The starting design is an antibody Fv that lies across a largely helical face of rubrerythrin from Candidatus Kryptonia.

Target: MALQSQEKRKGLIETIKNLFLPYISEREELIKLLNENYSKEVAIAKMMDEHAEIIPFDFLKERLKRVAEEERKHAEMLRQKIVELGGSVNPTPKVFEIKLDSIHNEKGFRKLIADLEFDKEIYEDYISQINKIENDDVKDLLRRIVDDEIKHKDVLMDLVMRLC

Starting design: VH: QVQLQQPGAELVKPGASVKMSCKASGYTFTFYSMTWVKQRPGQGLEWIGDIFPGNGDTNYNEKFKSKATLTVDTSSSTAYMQLRSLTSEDSAVYYCARSLSAFLPSRSAMAYWGQGTSVTVSS VL: DIVLTQSPVSLAVSLGQRATISCRASESLYSGFYDYLYWYQQKPGQAPKLLIYRADLLASGIPARFSGSGSRTDFTLTIHPVEADDVATYYCQQGLSDSPTFGGGTKLEIK

Computed backbone of the complex, before any changes:
Amino acid sequence: MALQSQEKRKGLIETIKNLFLPYISEREELIKLLNENYSKEVAIAKMMDEHAEIIPFDFLKERLKRVAEEERKHAEMLRQKIVELGGSVNPTPKVFEIKLDSIHNEKGFRKLIADLEFDKEIYEDYISQINKIENDDVKDLLRRIVDDEIKHKDVLMDLVMRLC
Amino acid sequence: QVQLQQPGAELVKPGASVKMSCKASGYTFTFYSMTWVKQRPGQGLEWIGDIFPGNGDTNYNEKFKSKATLTVDTSSSTAYMQLRSLTSEDSAVYYCARSLSAFLPSRSAMAYWGQGTSVTVSS
Amino acid sequence: DIVLTQSPVSLAVSLGQRATISCRASESLYSGFYDYLYWYQQKPGQAPKLLIYRADLLASGIPARFSGSGSRTDFTLTIHPVEADDVATYYCQQGLSDSPTFGGGTKLEIK
């Protein structure tokens, strides 16, 4: 009696878990993915702001600063989605801080090459995520960010070609 | 075009040390981690460790911490591995390999490989 | 350390047929919608070459007859159709942890 009652209760708990586990697990994985994207957007925006200061021509400097501001808008969009999903924003990973510091020590316009390479990696990641995610709301968010990243690539390529 | 150039062979005596090079070209050396991998004749692949040339940070397989030292020379875009206290167990091909990604978190593939340095330890 | 077990240890496949190579991980490699599992080809006397990254993404310059699938702990490399140039040893590698590990390898031969 007691043993069969425990097995019945264990079976019911497992049934309840199975009804909710796919939904809870997807949300937790979305929060992880969005946090990684948030960290990348914050990092590239900071890089672009700092690297804009090496550009001697004001109109080109302002183009890069506008890209940095758009990357901060992407970070805010991601932050809002994380909160909507019941998550919280993670601190910037130490690996990013270390890489940012090493790029700060690069000379001259190689900093802009780093910005272009980082932007390319971010874009490719977003494309891959859109193909893997089933949540339409998150997919639509990522598609909007990707549309901006295409324009940013063109700006960064132009800056590198003019200055490097 | 990414290239990693390694010397083809090193013949060394037991108890000695050897320092081998991996000269990188075709990319910005300081942006990508460099990994070292051991392969004994007819055996599988074994991760030794990696180094980030941007700041020199290293991460070692515990098995190799007392055996290998990883360094870089950013002015020549060259990574180095020194193996010390050589024994016959150290006779192997040693590869350097560059990470796939510069800026994504660790968990990157080994995208580009050198052709390997064959180390032979004999008396 | 995450242990990767490949099977079979070796296989022989006729030209034009399908080769299937398995890699099983001692713990899940899934995080943030990605599986951090990689496949390499090593031809005799040559360095390894990256074929597949993140379980199912084809590396640059690799023919579409190579494909990766699977998730969590169970992964598969498929070669179809097999060509003579595919004679090699194939390795899986996990990149989830800071201490990467490789599978023991699978040798592919032409029957």

Binder residues carry H: (heavy) or L: (light), target residues have no prefix, and numbering is sequential along each chain. All structures and outcomes are computed predictions, unconfirmed by experiment.

In CDR-H3, H:F103 rests against I103, A114 and F118, while H:R107 pairs with E36. H:F31 in CDR-H1 shares the patch around I103 and A114. In CDR-L1, L:F33 covers L30, L33 and I133. This design is the first reference, and each improvement takes over that role.

## Trial 1

Is the binder worse than the reference after H:D57K/H:F103D/H:P105A? Yes, it is predicted to bind far worse. Aspartate gives up the ring's packing against I103, A114 and F118 and puts negative charge in an already acidic region. That is the likeliest cause, since the other two positions have little contact before or after, but the edits are not separated.

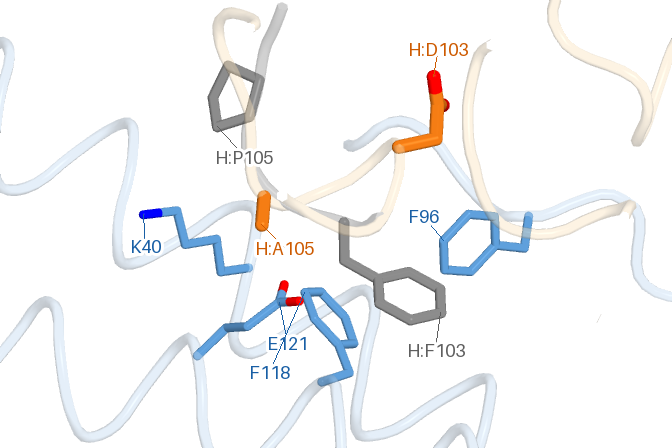
H:F103D and H:P105A with K40, F96, F118 and E121, showing old side chains in gray, new ones in orange and target residues in blue. Only one of the repeated predictions is pictured each time, with dashes for its possible hydrogen bonds; a bond that most other predictions lack is treated as absent in the text.

## Trial 2

Does H:F31Y/H:A102L improve or worsen binding? It improves predicted binding, and both edits are kept. The pose shifts, and H:Y31 leaves I103 and E106 for M47, H51 and I98, hydrogen bonding to the histidine. H:L102 keeps its backbone bond to E121 and reaches F118 with its larger nonpolar side chain. Either edit could supply the gain.

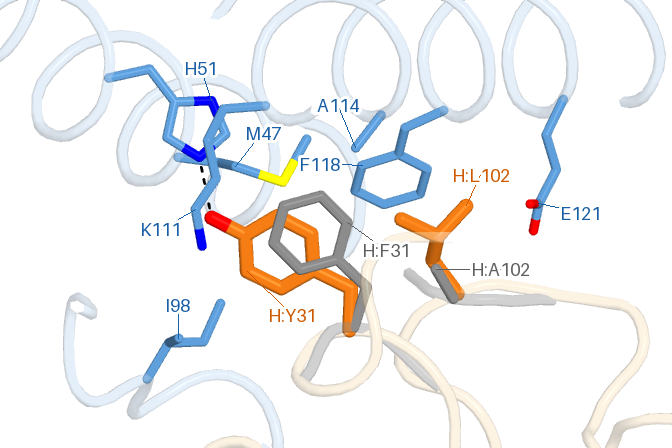
H:F31Y and H:A102L with M47, H51, I98, F118 and E121.

## Trial 3

How does the H:P105D variant compare with the reference in affinity? It is predicted to match closely, and the reference stays. The proline only grazes V95, so there is little packing to lose. Aspartate sits near the like charge of E36, and H:T28 loses its bond to the R110 backbone, with no evident net cost.

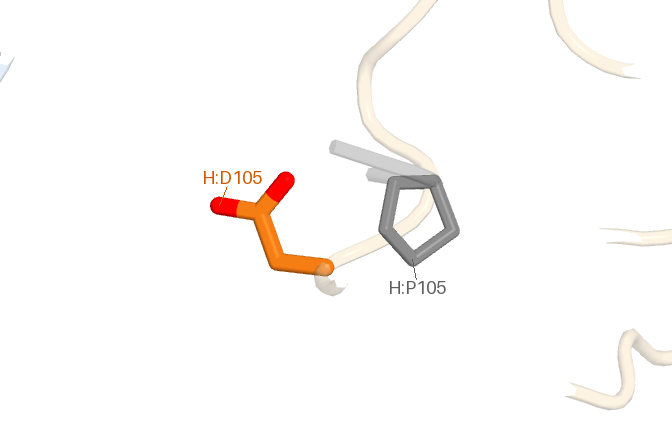
H:P105D, with no target residue near enough to draw.

## Trial 4

How would you describe the impact of H:T28A on binding? It is predicted to be positive, and the edit is kept. Threonine's hydrogen bond to the R110 backbone gives way to faint contacts, while neighboring H:F29 and H:T30 gain backbone bonds to E106. The smaller side chain may let CDR-H1 settle closer.

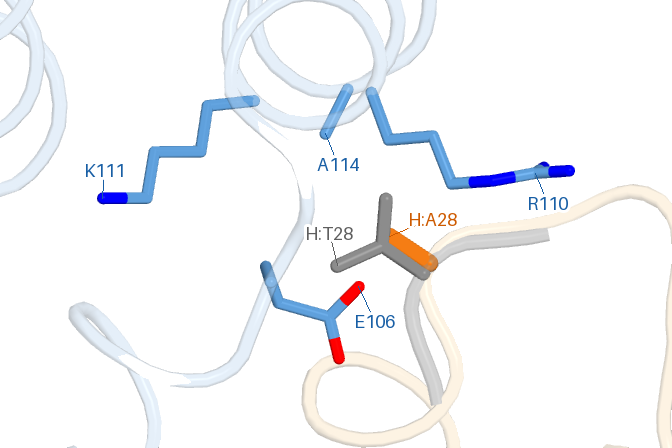
H:T28A with E106, R110, K111 and A114.

## Trial 5

Does H:Y31G make a worse binder than the reference? Yes, a far worse one in the prediction. Glycine cannot replace the ring's packing on M47, H51, I98 and A114, or its bond to H51. The pose shifts and backbone bonds to E106 and K99 vanish, suggesting that the tyrosine anchors more than its own site.

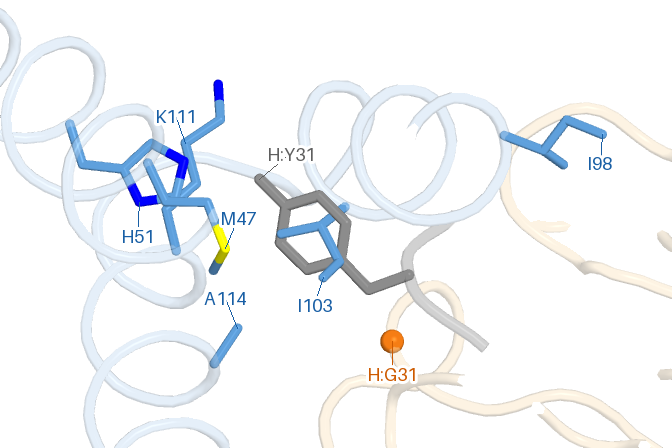
H:Y31G with M47, H51, I98 and A114.

## Trial 6

Can you tell whether H:Y27D/H:P105L/L:F33I improves or worsens binding? It greatly worsens predicted binding. H:D27 loses a light touch on R110, H:L105 gains packing around F96, and L:I33 lets go of E29 and L30 while picking up Q129. The pose shifts and bonds to E117 and K99 break, with no single edit clearly responsible.

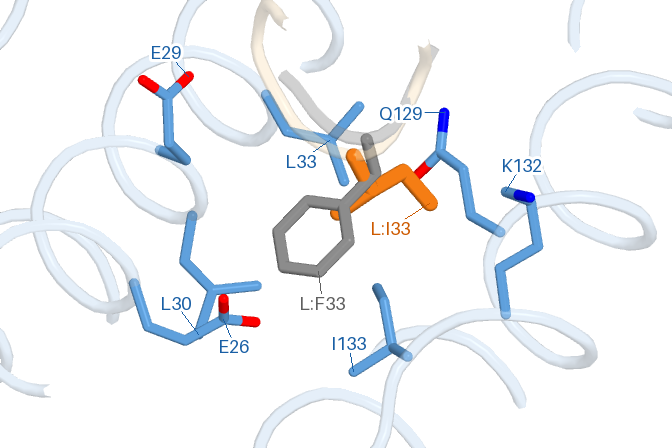
L:F33I with E29, L30, L33, Q129 and I133.

## Trial 7

Where does the H:Y31N variant stand against the reference? Its predicted affinity falls far short. Asparagine can form hydrogen bonds, yet here it loses the tyrosine's hold on M47 and H51 and only brushes A114 as the pose shifts. Together with glycine, it suggests that this site needs a ring's reach and bulk.

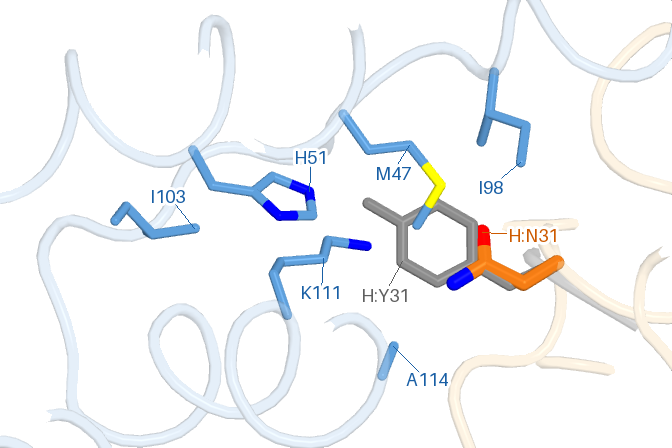
H:Y31N with M47, H51, I98 and A114.

## Trial 8

What impact would you expect from H:Y31F/L:Y34S? A negative one is predicted. H:F31 still meets M47 and A114 but loses H51 in a shifted pose, while L:S34 drops the contacts with S128, Q129 and K132. Keeping a ring may explain why the loss is milder than with H:G31 or H:N31, though either edit could cause it.

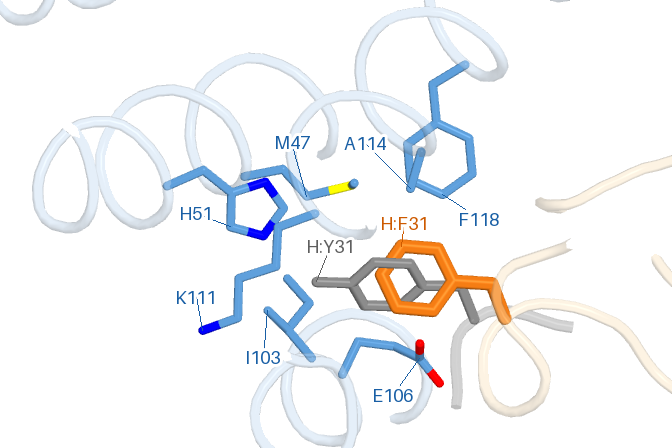
H:Y31F with M47, H51, I103, E106 and A114.

## Trial 9

Is binding worse after L:S31R than in the reference? No, it is predicted to be about the same, and the edit is not kept. Serine skims E29 and K32, whereas arginine lies against K32 and forms a salt bridge with E36. The cost of pulling charges out of water may offset these additions.

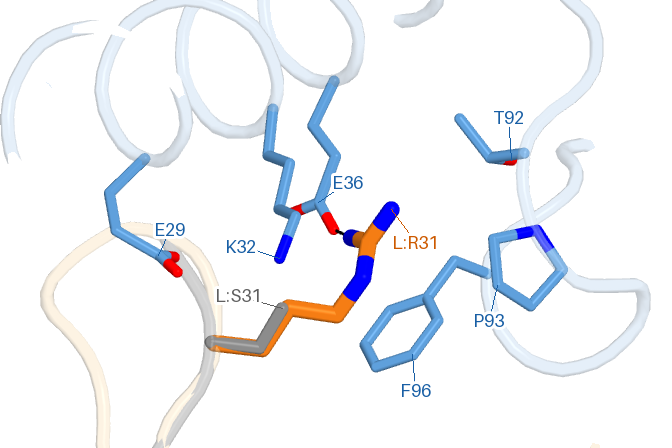
L:S31R with E29, K32 and E36.

## Trial 10

Will H:G54N/H:F103Y/L:S31G improve binding or worsen it? Predicted binding worsens sharply. H:N54 still bonds to the K99 backbone but loses glycine's bond to S102. H:Y103 leaves A43 and M47 for S39 and K40, perhaps because its hydroxyl favors a polar partner. L:G31, like the serine, hardly meets the target. Both heavy-chain edits are plausible causes.

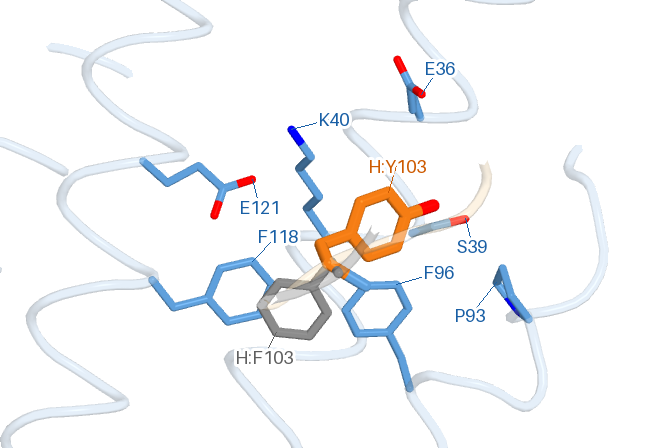
H:F103Y with S39, K40, F96 and F118.

## Trial 11

How does the affinity of the H:F52K variant compare with the reference? It is expected to fall short. In CDR-H2, phenylalanine covers the nonpolar V95 and I98, while lysine finds no lasting partner. The backbone bond from H:G54 to K99 also goes, so the ring probably helps seat the loop.

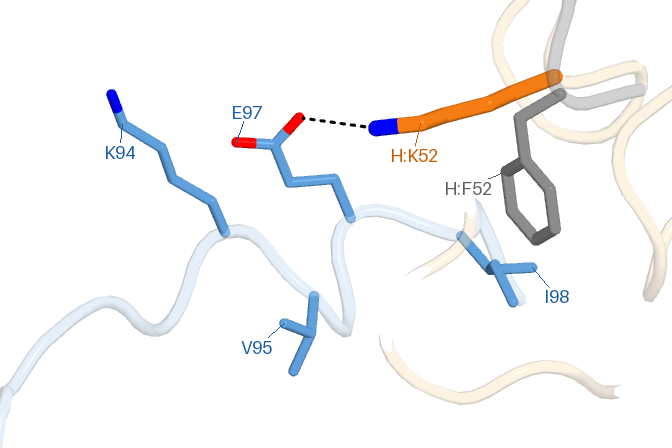
H:F52K with K94, V95, E97 and I98.

## Trial 12

How would you judge the impact of H:G26E/H:L104K/L:G32S? It is positive in the prediction, and all three edits are kept. H:E26 turns a faint contact with R110 into a salt bridge. L:S32 retains the backbone bond to E29, adding packing on L33 and a hydrogen bond to E36. H:K104 replaces a loosely engaged leucine and sits near the like charge of K40, so it may simply be carried along.

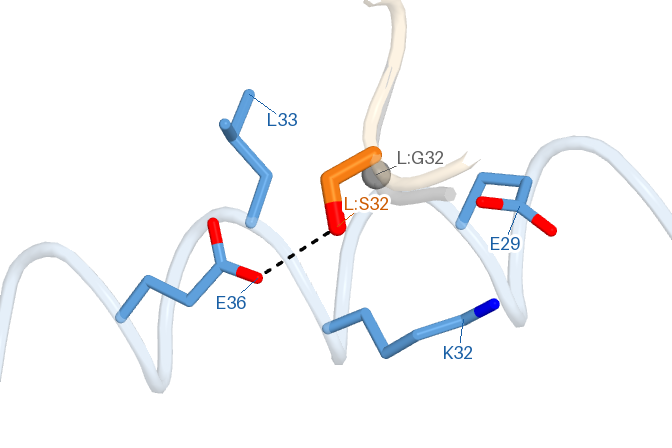
L:G32S with E29, K32, L33 and E36.

## Trial 13

Does H:E26G/L:Y34S leave the binder worse than the reference? No, predicted binding is about the same, and the reference stays. The R110 salt bridge disappears, as do the tyrosine's bond to S128 and its packing on Q129 and K132, while H:Y31 regains I98. Neither replaced side chain seems essential, although opposing effects could cancel.

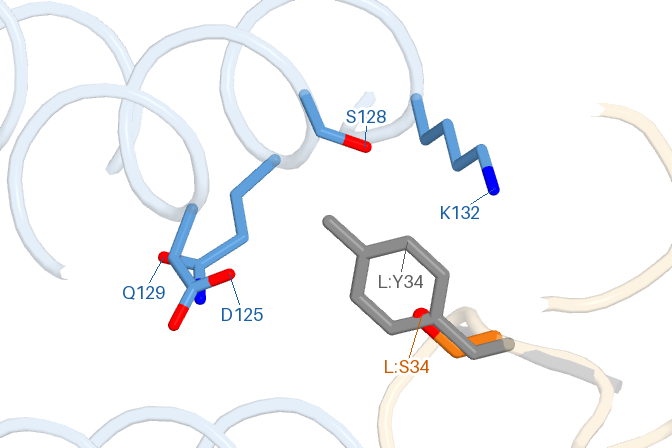
L:Y34S with D125, S128, Q129 and K132.

## Trial 14

Is binding improved or worsened by H:G54E/H:D57W? It is predicted to be much worse. H:E54 loses glycine's backbone bonds to K99 and S102. H:W57 lies against K94 and I98 but cannot keep the K94 salt bridge. As in trial 10, a side chain replacing H:G54 may obstruct a close backbone approach, though neither trial isolates this.

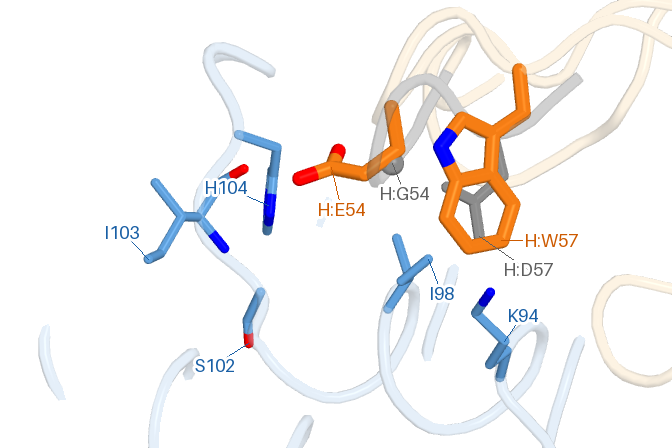
H:G54E and H:D57W with K94, I98, S102 and I103.

## Trial 15

How does the H:P105W/L:S31K variant measure up to the reference? Its computed affinity falls short. Tryptophan spreads over E36, K40, P93, V95 and F96, where proline only grazes V95, and L:K31 stays peripheral. Hydrogen bonds from H:N55 to K94 and from L:S32 to E36 are lost, so the added bulk may disturb more than it contributes.

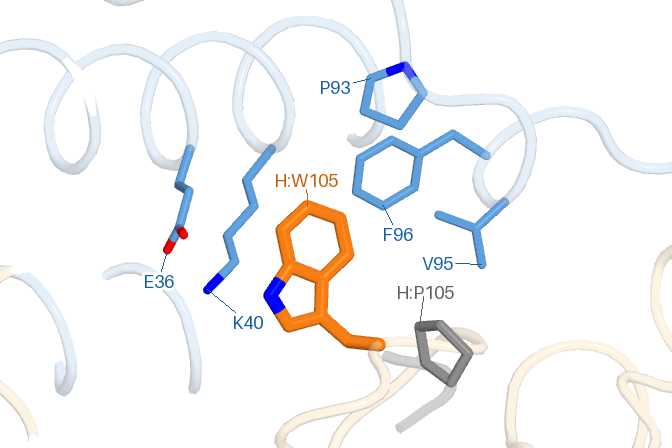
H:P105W with E36, K40, P93, V95 and F96.

## Trial 16

What is the impact of L:Y30K on binding? Negligible, by the prediction, so the reference stays. The tyrosine's packing on E29 goes unreplaced, and L:Y34 swaps its bond to S128 for bonds to Q129 and the D125 backbone. The ring appears dispensable.

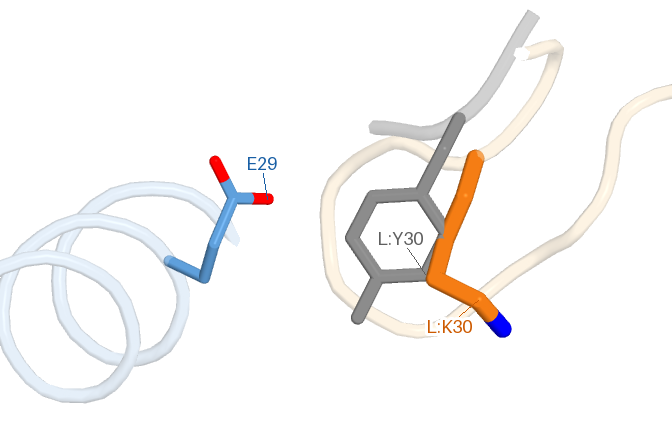
L:Y30K with E29.

## What the target favors

The best design comes from trial 12 and is predicted to bind far better than the start. It carries H:G26E/H:T28A/H:F31Y/H:A102L/H:L104K/L:G32S.

Final design: VH: QVQLQQPGAELVKPGASVKMSCKASEYAFTYYSMTWVKQRPGQGLEWIGDIFPGNGDTNYNEKFKSKATLTVDTSSSTAYMQLRSLTSEDSAVYYCARSLSLFKPSRSAMAYWGQGTSVTVSS VL: DIVLTQSPVSLAVSLGQRATISCRASESLYSSFYDYLYWYQQKPGQAPKLLIYRADLLASGIPARFSGSGSRTDFTLTIHPVEADDVATYYCQQGLSDSPTFGGGTKLEIK

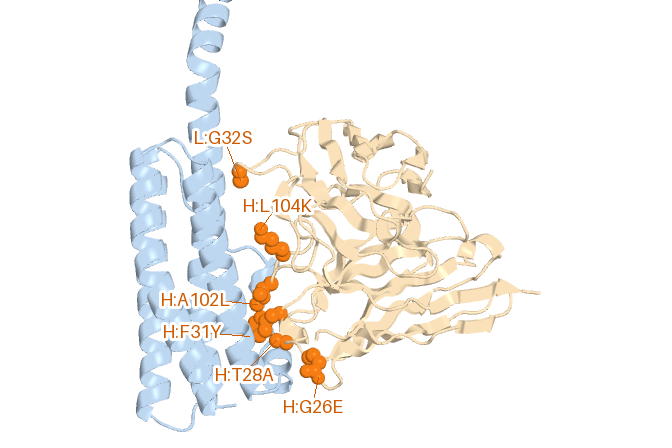
The whole final complex, with the target in pale blue, the binder in pale orange and side chains that differ from the start as orange spheres.

The predictions favor heavy-chain aromatic rings on the target's nonpolar patches. Single edits support tyrosine at H:31, against M47 and H51, and phenylalanine at H:52, over V95 and I98. They also favor a small alanine over threonine at H:28.

Combined edits point less firmly to leucine at H:102 and phenylalanine at H:103 around F118, glycine at H:54 for backbone bonding, aspartate at H:57 beside K94, and serine at L:32 near E36. Positions H:26, L:30, L:31 and L:34 look more tolerant.

The predictions argue against shrinking H:Y31, replacing H:F52 or H:F103 with charged residues, and crowding H:G54. Extra bulk at H:105 appears only in variants that fare worse, and an added salt bridge does not guarantee a predicted gain. What they favor most consistently is keeping the central rings seated and the heavy-chain backbone bonds to K99, S102 and E106 intact.